The target is a DUF4238 domain-containing protein from Pantoea.

Target sequence: MKKNQHYVFRDYLRPWADGEYINATRNGSTFKANLTGVAQQRFFYKLSDLTNEDVKFIFDFAIKPLESDLAEINIAWLEKFTAPQKIKEFLIKEGLYNKNAQEKIDNIYKSFGEELHSSIESKGIPIIKMLKKNDLSFYDDNNKRASFCHFLCVQYFRTKKIKDGMLLLAEKKIYLERVWNILSHIYATNVGRSIYLEKYKFILLSNETKKYFITSDQPVINLLAEEAKKPDQYDIELYYPTSPKTALLVTNNKNYDNKSLINLDVHEVNKLNDKIREFSSEFIFNK

Starting minibinder: MKKKRKKEERKWNRYMWKFFLEFIFTKYIPELLEDSKKNGEENDKLGKIADRMSKRFKELLEKYS

Computed backbone of the complex, before any changes:
């Protein structure tokens, strides 16, 4: 069972690393860090027991307003995240919640989120490898395009930066702390669906300049995000650096019509690196 | 326009339901069923819960495919 749960997966960071070590900047200090020690927190995705009020909030706020097919998908998120709790409650009622059952349930609570994200990552990794080779051919495969829209939005919402930002904006913070794991997947599904349905353009950004792309503990950023708004309430233009020399832009901006690859100059690379620094939480990573 | 959007919606729905089926019922349901078999009649109730969850997700996959 993985106790240190990464919200930026280690294989993503390897293009910036030398072996198992990466140049990291935290609080203005730059140092070499082991990949196992960055962009992670002990049991970051651990499940919480939800109250009936928590479940009602999720349903009324995030599910009830949706179209029926999307609402059904997001009900499945709610059912998925509450299933261990329902099993636990059933075992207690039946007098079956012995030491062995308690240990199994506790392990599920601790590992469920990490394993969910590992499953999503496994679908994204092959496509990231294609992006690093300037290969967009996955876009024509509906399943691969859907899976990558899903992966990219999950990577955006699953991080400490987005969680802390949402907790800061929420006036009813006791709900949000218990419910964020579920809401983050609901938001990622909704935004990923919009990117998929509206056929946002995927554009390769190639960097042959002397300045490398950097990344951070918030590696997917929305270039159209406004600081005063919740992350799911603004227009979407996603930037995702995939290596020191390659990045992905996901946009519906018509100025990019008929473009699939753009070679950036050093000033454009610097501007994107400044955006990565701006939206980072704790760690900035560089080659 | 509306017919093309409905076709794309079905493709997204199929992706999501396939993802749900593959993750939940390949990881956690087999573990619960295996434990039920090892611990006899009392753990058979865990197997029944897992079977109901699996059936519900398969029905939803069929509905939205």
């Amino acid at each position: 069972m993985k106790k240190n749960q990464h919200y930026v997966f280690r294989d993503y960071l390897r293009p910036w690393a030398d072996g198992e070590y990466i140049n990291a900047t935290r609080n203005g200090s730059t140092f070499k860090a082991n990949l196992t020690g960055v962009a992670q927190q002990r049991f970051f995705y651990k499940l919480s027991d939800l109250t009936n009020e928590d479940v009602k909030f999720i349903f009324d706020f995030a599910i009830k307003p949706l179209e029926s097919d999307l609402a059904e998908i997001n009900i499945a998120w709610l059912e998925k995240f509450t299933a261990p709790q329902k099993i636990k409650e059933f075992l207690i009622k039946e007098g079956l919640y012995n030491k062995n059952a308690q240990e199994k349930i506790d392990n599920i609570y601790k590992s469920f989120g990490e394993e969910l994200h590992s499953s999503i990552e496994s679908k994204g990794i092959p496509i990231i490898k294609m992006l690093k080779k300037n290969d967009l051919s996955f876009y024509d495969d509906n399943n691969k395009r859907a899976s990558f829209c899903h992966f990219l939005c999950v990577q955006y919402f699953r991080t400490k930066k987005i969680k802390d930002g949402m907790l800061l904006l929420a006036e009813k913070k006791i709900y949000l702390e218990r419910v964020w794991n579920i809401l983050s997947h609901i938001y990622a599904t909704n935004v990923g669906r919009s990117i998929y349905l509206e056929k946002y353009k995927f554009i390769l950004l190639s960097n042959e300049t002397k300045k490398y792309f950097i990344t951070s503990d918030q590696p997917v950023i929305n270039l159209l995000a406004e600081e005063a708004k919740k992350p799911d309430q603004y227009d979407i233009e996603l930037y995702y650096p995939t290596s020191p020399k390659t990045a992905l832009l996901v946009t519906n901006n018509k100025n990019y019509d008929n473009k699939s690859l753009i070679n950036l100059d050093v000033h454009e690379v610097n501007k994107l690196n400044d955006k990565i620094r701006e939206f980072s939480s704790e760690f900035i990573f560089n080659k | 326009m509306k017919k093309k959007r409905k076709k794309e919606e079905r493709k997204w729905n199929r992706y999501m339901w396939k993802f749900f089926l593959e993750f939940i019922f390949t990881k956690y349901i087999p573990e619960l069923l295996e434990d039920s078999k090892k611990n006899g009649e009392e753990n058979d109730k865990l197997g029944k819960i897992a079977d109901r969850m699996s059936k519900r997700f398969k029905e939803l996959l069929e509905k939205y495919s």

All structures and outcomes here are computational predictions, untested by experiment.

What does L46M/F57L do, given that the binder's Leu46 rests against the target's Leu91, and its Phe57 against Ala76?

Predicted affinity is about the same, so the starting design remains the incumbent, the best so far. Met46 only grazes the target's Ile87, Leu57 has no steady partner, and the binder's Arg56 loses its salt bridge to Glu79. These third-helix contacts seem to contribute little in this design.

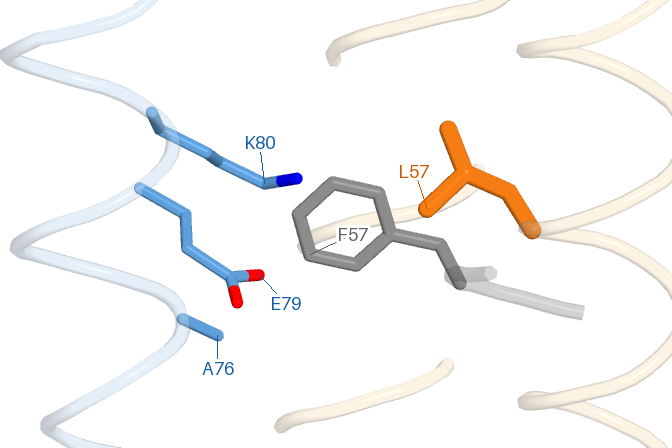
F57L near the target's Ala76, Glu79 and Lys80, with the old side chain gray, the new one orange and target residues blue. In every panel, a dashed line is a polar contact in that particular model; some don't hold up in repeat predictions, and the text doesn't count them.

The binder's Glu42 touches the target's Leu96, while its Lys45 lies against Phe90 and pairs with Glu94. How does E42Y/K45I compare?

The incumbent stays, as predicted affinity hardly moves. Tyr42 reaches the target's Leu91 and Ala101, and Ile45 keeps Phe90 but cannot form the salt bridge. New hydrophobic contact may simply offset the lost charge pair.

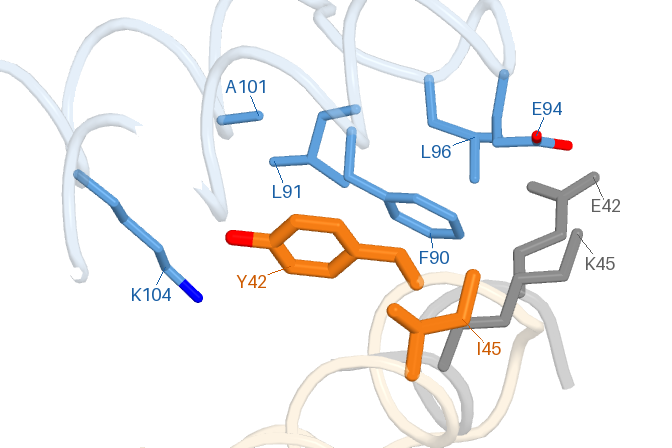
E42Y/K45I with the target's Phe90, Leu91, Glu94, Leu96, Ala101 and Lys104.

What follows from K11F/L46W, which replaces the binder's Lys11, against the target's Asn142 and Tyr196, and its Leu46, against Leu91?

Predicted affinity is far lower, and the variant is dropped. The binder cannot be placed reliably, so there are no new contacts to interpret. Either ring might be hard to accommodate, though position 46 tolerated the slimmer methionine.

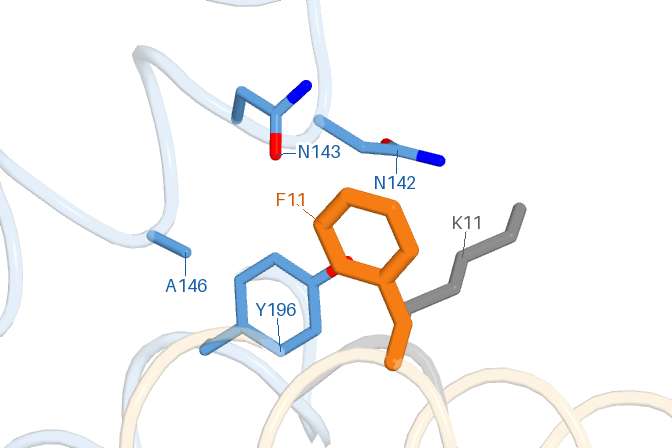
K11F with the target's Asn142, Asn143, Ala146 and Tyr196.

Neither Phe25, in a binder loop, nor Ser36, in its second helix, touches the target steadily. Does F25D/S36N matter?

It does: predicted affinity is higher, and this variant becomes the incumbent. Asn36 still has no partner, and Asp25 sits near the target's like-charged Glu115. Elsewhere, the binder's Phe19 trades Lys123 for Trp77, and its Tyr64 gains a hydrogen bond to Asp69. The mutated residues' contacts do not explain the gain, which may come from a shift in the loop or pose.

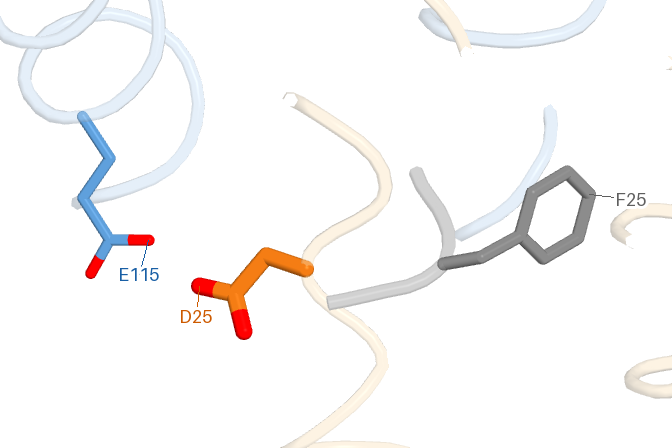
F25D near the target's Glu115, with the old binder laid onto the new pose.

The binder's Lys4 has no steady contact in the incumbent, while its Trp17 lies on the target's Glu72, Ile73 and Ala76. Where does K4E/W17F lead?

It leads to higher predicted affinity, and both mutations are carried forward. Glu4 forms a salt bridge with the target's Lys199, and the smaller Phe17 keeps Glu72 and Ile73. The binder's Trp12 also reaches Cys149. Placing an acid beside a lysine plausibly helps, although neither mutation is tried alone.

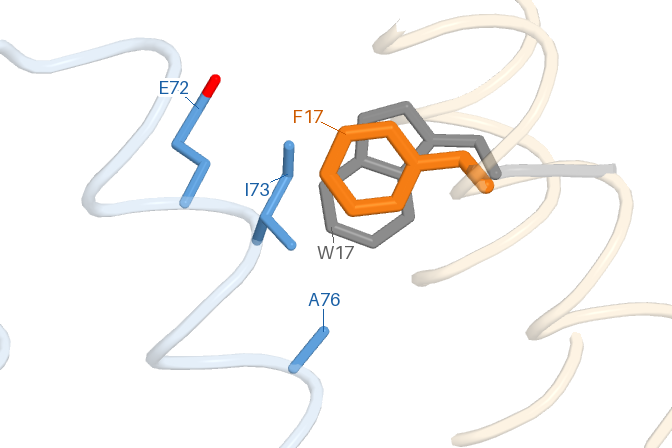
W17F with the target's Glu72, Ile73 and Ala76.

How does E8D/L32I fare? The binder's Glu8 pairs with the target's Arg145, hydrogen-bonds to Tyr196 and touches Lys199, while its Leu32 just brushes Ile87.

This variant takes over as incumbent, with higher predicted affinity. Asp8 gives up Arg145 and Tyr196 for a salt bridge to Lys199. Ile32 settles among the target's Leu91, Ala101, Lys104 and Ile105, and the binder's Asp25 now meets Lys80. Filling that largely hydrophobic patch is a likely benefit, but Asp8 may share the credit.

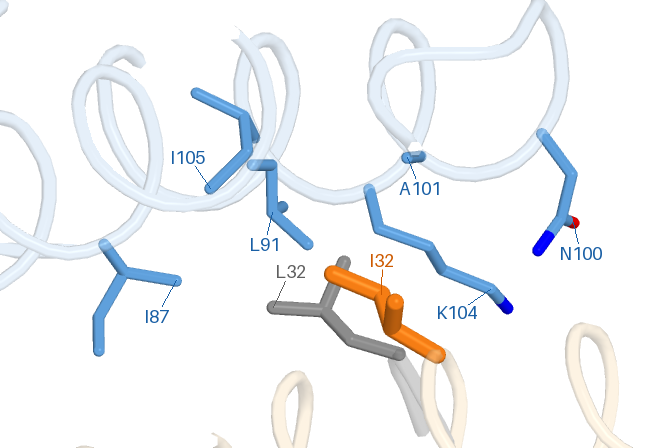
L32I with the target's Ile87, Leu91, Asn100, Ala101, Lys104 and Ile105.

The binder's Met53 skims the target's Ala83 and Ile87, and its Leu60 skims Glu72. What is the effect of M53I/L60K?

Predicted affinity is essentially unchanged, and the incumbent holds. Ile53 makes no lasting contact, while Lys60 forms a salt bridge with the target's Glu72. That pair may add little because the binder's Lys63 already serves the same acid.

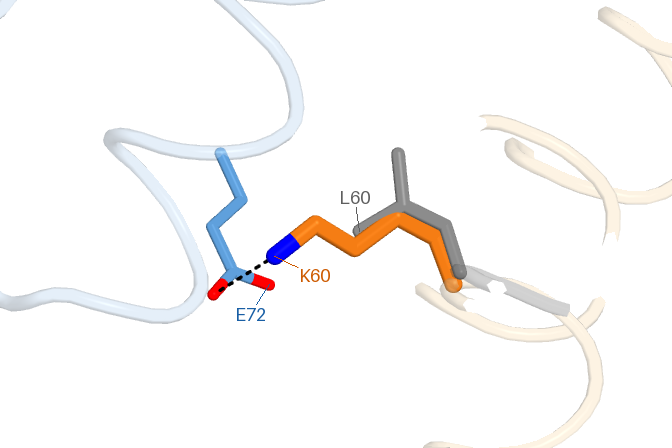
L60K beside the target's Glu72.

What happens with R56L/Y64F, when the binder's Arg56 pairs with the target's Glu79 and its Tyr64 hydrogen-bonds to Asp69 and Glu72?

The variant is rejected, its predicted affinity far lower. Leu56 loses the target, Phe64 only grazes Glu72, and the binder's Asn13 lets go of Asp69 and Ile73. Removing a positive charge and a hydroxyl probably leaves this acidic face poorly matched, though their separate costs are unknown.

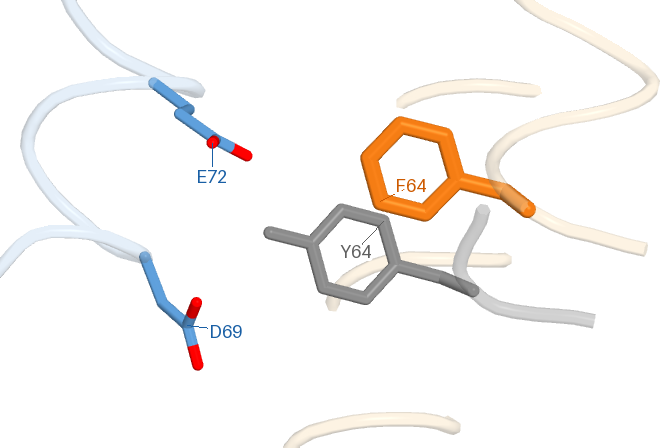
Y64F with the target's Asp69 and Glu72.

The binder's Glu9 pairs with the target's Arg193 and touches Leu197, but lies near the acidic Glu67 and Asp69. Its Trp12 contacts Ala146, Cys149, His150, Thr189, Gly192, Arg193 and Tyr196. What does E9I/W12F bring?

Predicted affinity stays level, so neither mutation is kept. Ile9 lies against the target's Asp69, Arg193 and Leu197. Phe12 gains Ile73 but loses Cys149, His150 and Thr189, and the binder's Tyr15 also leaves His150. Relief from charge repulsion might balance the losses, or a smaller ring may suffice.

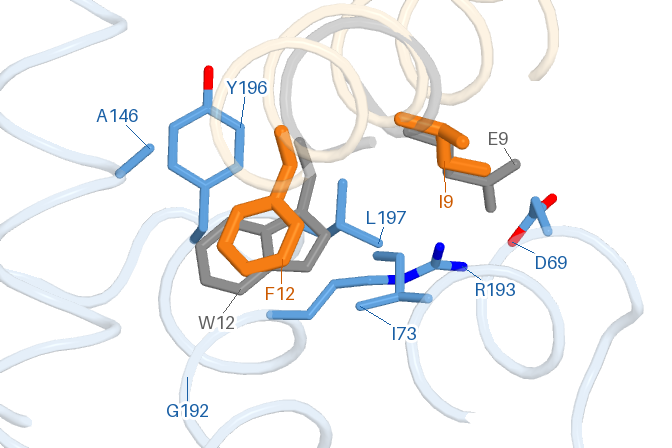
E9I/W12F with the target's Asp69, Ile73, Ala146, Gly192, Arg193, Tyr196 and Leu197.

How does F23I/Y28L turn out? The binder's Phe23 covers the target's Phe112, Glu115 and Leu116, with a backbone hydrogen bond to Lys80, and its Tyr28 meets Ile87, Ile105 and Ile108.

Predicted affinity is lower, leaving the incumbent in place. Ile23 touches only the target's Lys80 and Leu116, without the hydrogen bond, and Leu28 exchanges Ile108 for Lys104. The smaller side chains probably cover this hydrophobic surface less fully than the rings do.

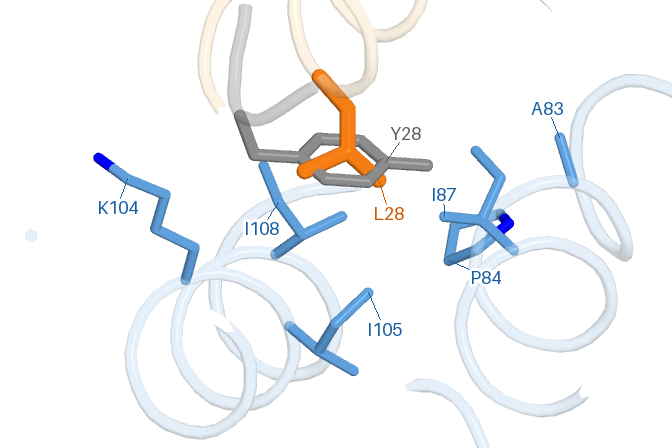
Y28L with the target's Ala83, Pro84, Ile87, Lys104, Ile105 and Ile108.

In a binder loop, Glu41 touches the target's Leu96 and Glu42 now has no regular partner. Does E41K/E42N make a difference?

There is no appreciable difference in predicted affinity, and the incumbent stands. Lys41 still touches Leu96, Asn42 stays free, and the binder's Asn43 gains a hydrogen bond to the target's Glu94. Charge seems to matter little here, perhaps because either long side chain can lean on a leucine.

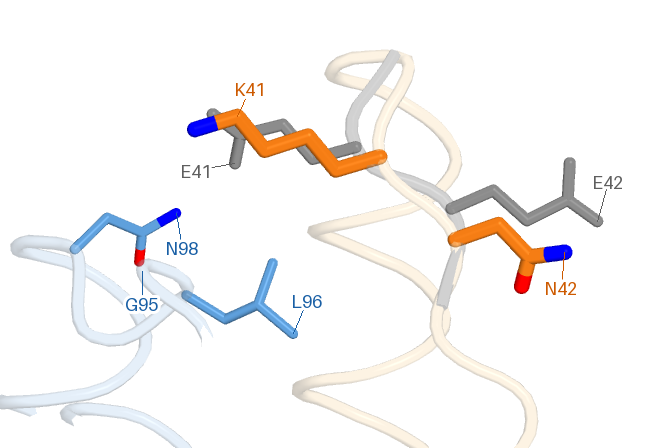
E41K/E42N with the target's Gly95, Leu96 and Asn98.

The binder's Met16 sits among the target's Ile73, Trp77, His150 and Thr189, and its Asn39 brushes Asn98. What comes of M16Y/N39E?

Lower predicted affinity rules this variant out. Tyr16 keeps the same neighbors and adds a hydrogen bond to Thr189, while Glu39 has no steady contact. The binder's Trp12, however, loses His150 and Thr189. A rigid ring may crowd a site that suits flexible methionine, although Glu39 could also contribute.

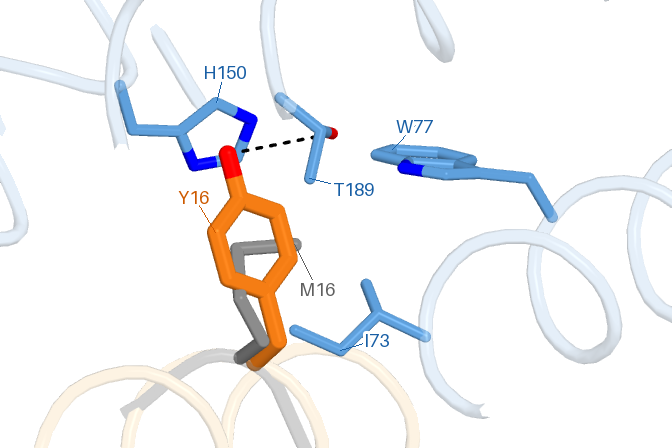
M16Y with the target's Ile73, Trp77, His150 and Thr189.

What about E31N/R56K, given salt bridges from the binder's Glu31 to the target's Lys104 and from its Arg56 to Glu79?

Predicted affinity is far lower, and the incumbent is retained. Asn31 scarcely reaches Lys104, whereas Lys56 preserves the bridge to Glu79. The binder's Phe23 and Asp25 also lose their links to the target's Lys80. Losing the acid at position 31 may be costly. However, both variants that replace Arg56 fare poorly, so arginine itself may matter beyond its charge.

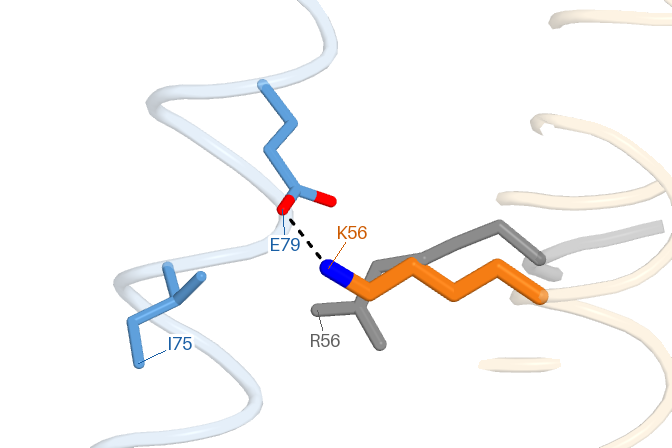
R56K with the target's Ile75 and Glu79.

The binder's Tyr15 lies along the target's Ala146, Ser147 and His150, hydrogen-bonding to the histidine, and its Phe20 contacts Ala76, Trp77 and Lys80. How does Y15R/F20L compare with the incumbent?

It is discarded, with far lower predicted affinity. Arg15 keeps only Ala146, while Leu20 retains the old partners and the backbone hydrogen bond to Lys80. The binder's Phe19 loses His150, and its Glu22 loses Lys123. Weaker packing around the target's His150 is a plausible cause, but leucine may also fill its site less well.

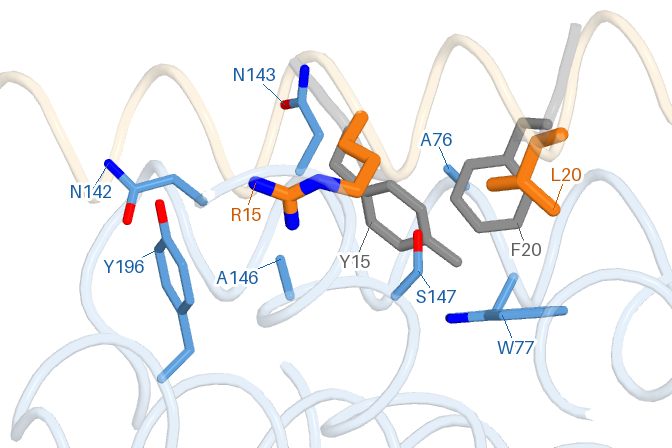
Y15R/F20L with the target's Ala76, Trp77, Asn142, Asn143, Ala146, Ser147 and Tyr196.

The best design overall carries K4E/E8D/W17F/F25D/L32I/S36N. Its modelled interface is confident, and its predicted affinity is far higher than that of the starting design.

Final minibinder: MKKERKKDERKWNRYMFKFFLEFIDTKYIPEILEDNKKNGEENDKLGKIADRMSKRFKELLEKYS

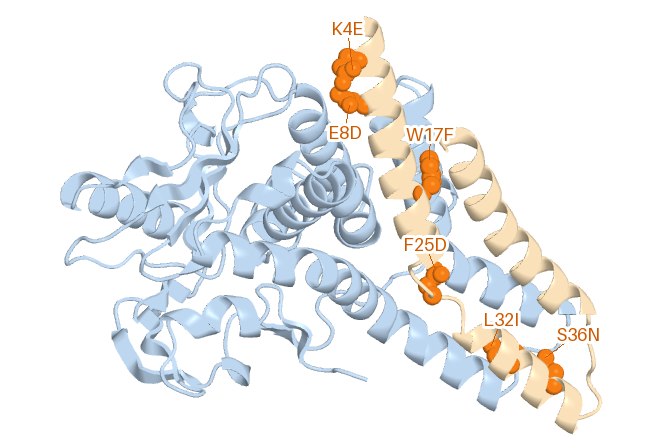
The whole final complex, with the target pale blue, the binder pale orange and side chains that differ from the start as orange spheres.

The predictions favor a hydrophobic core on the binder's first helix: an aromatic at 12 against the target's Ala146, Arg193 and Tyr196, Tyr15 and Phe19 at His150, flexible Met16 between Ile73 and His150, Phe17 on Ile73, and Phe20 on Trp77. Further along, they favor rings at binder positions 23 and 28, over the target's Phe112 and Ile108 respectively, and Ile32 between Leu91 and Ile105.

Around this core they favor complementary polar groups: binder acids at 4 and 8 for the target's Lys199, at 25 for Lys80 and at 31 for Lys104, with Arg56 for Glu79 and Tyr64 for Asp69 and Glu72. Binder positions 41, 42, 53 and 60 appear tolerant. Since mutations come in pairs, the cautions apply to combinations. The predictions weigh against adding rings at 11 and 46, tyrosine at 16 with glutamate at 39, removing the rings at 15 and 20 or at 23 and 28, and replacing Arg56 along with either Glu31 or Tyr64.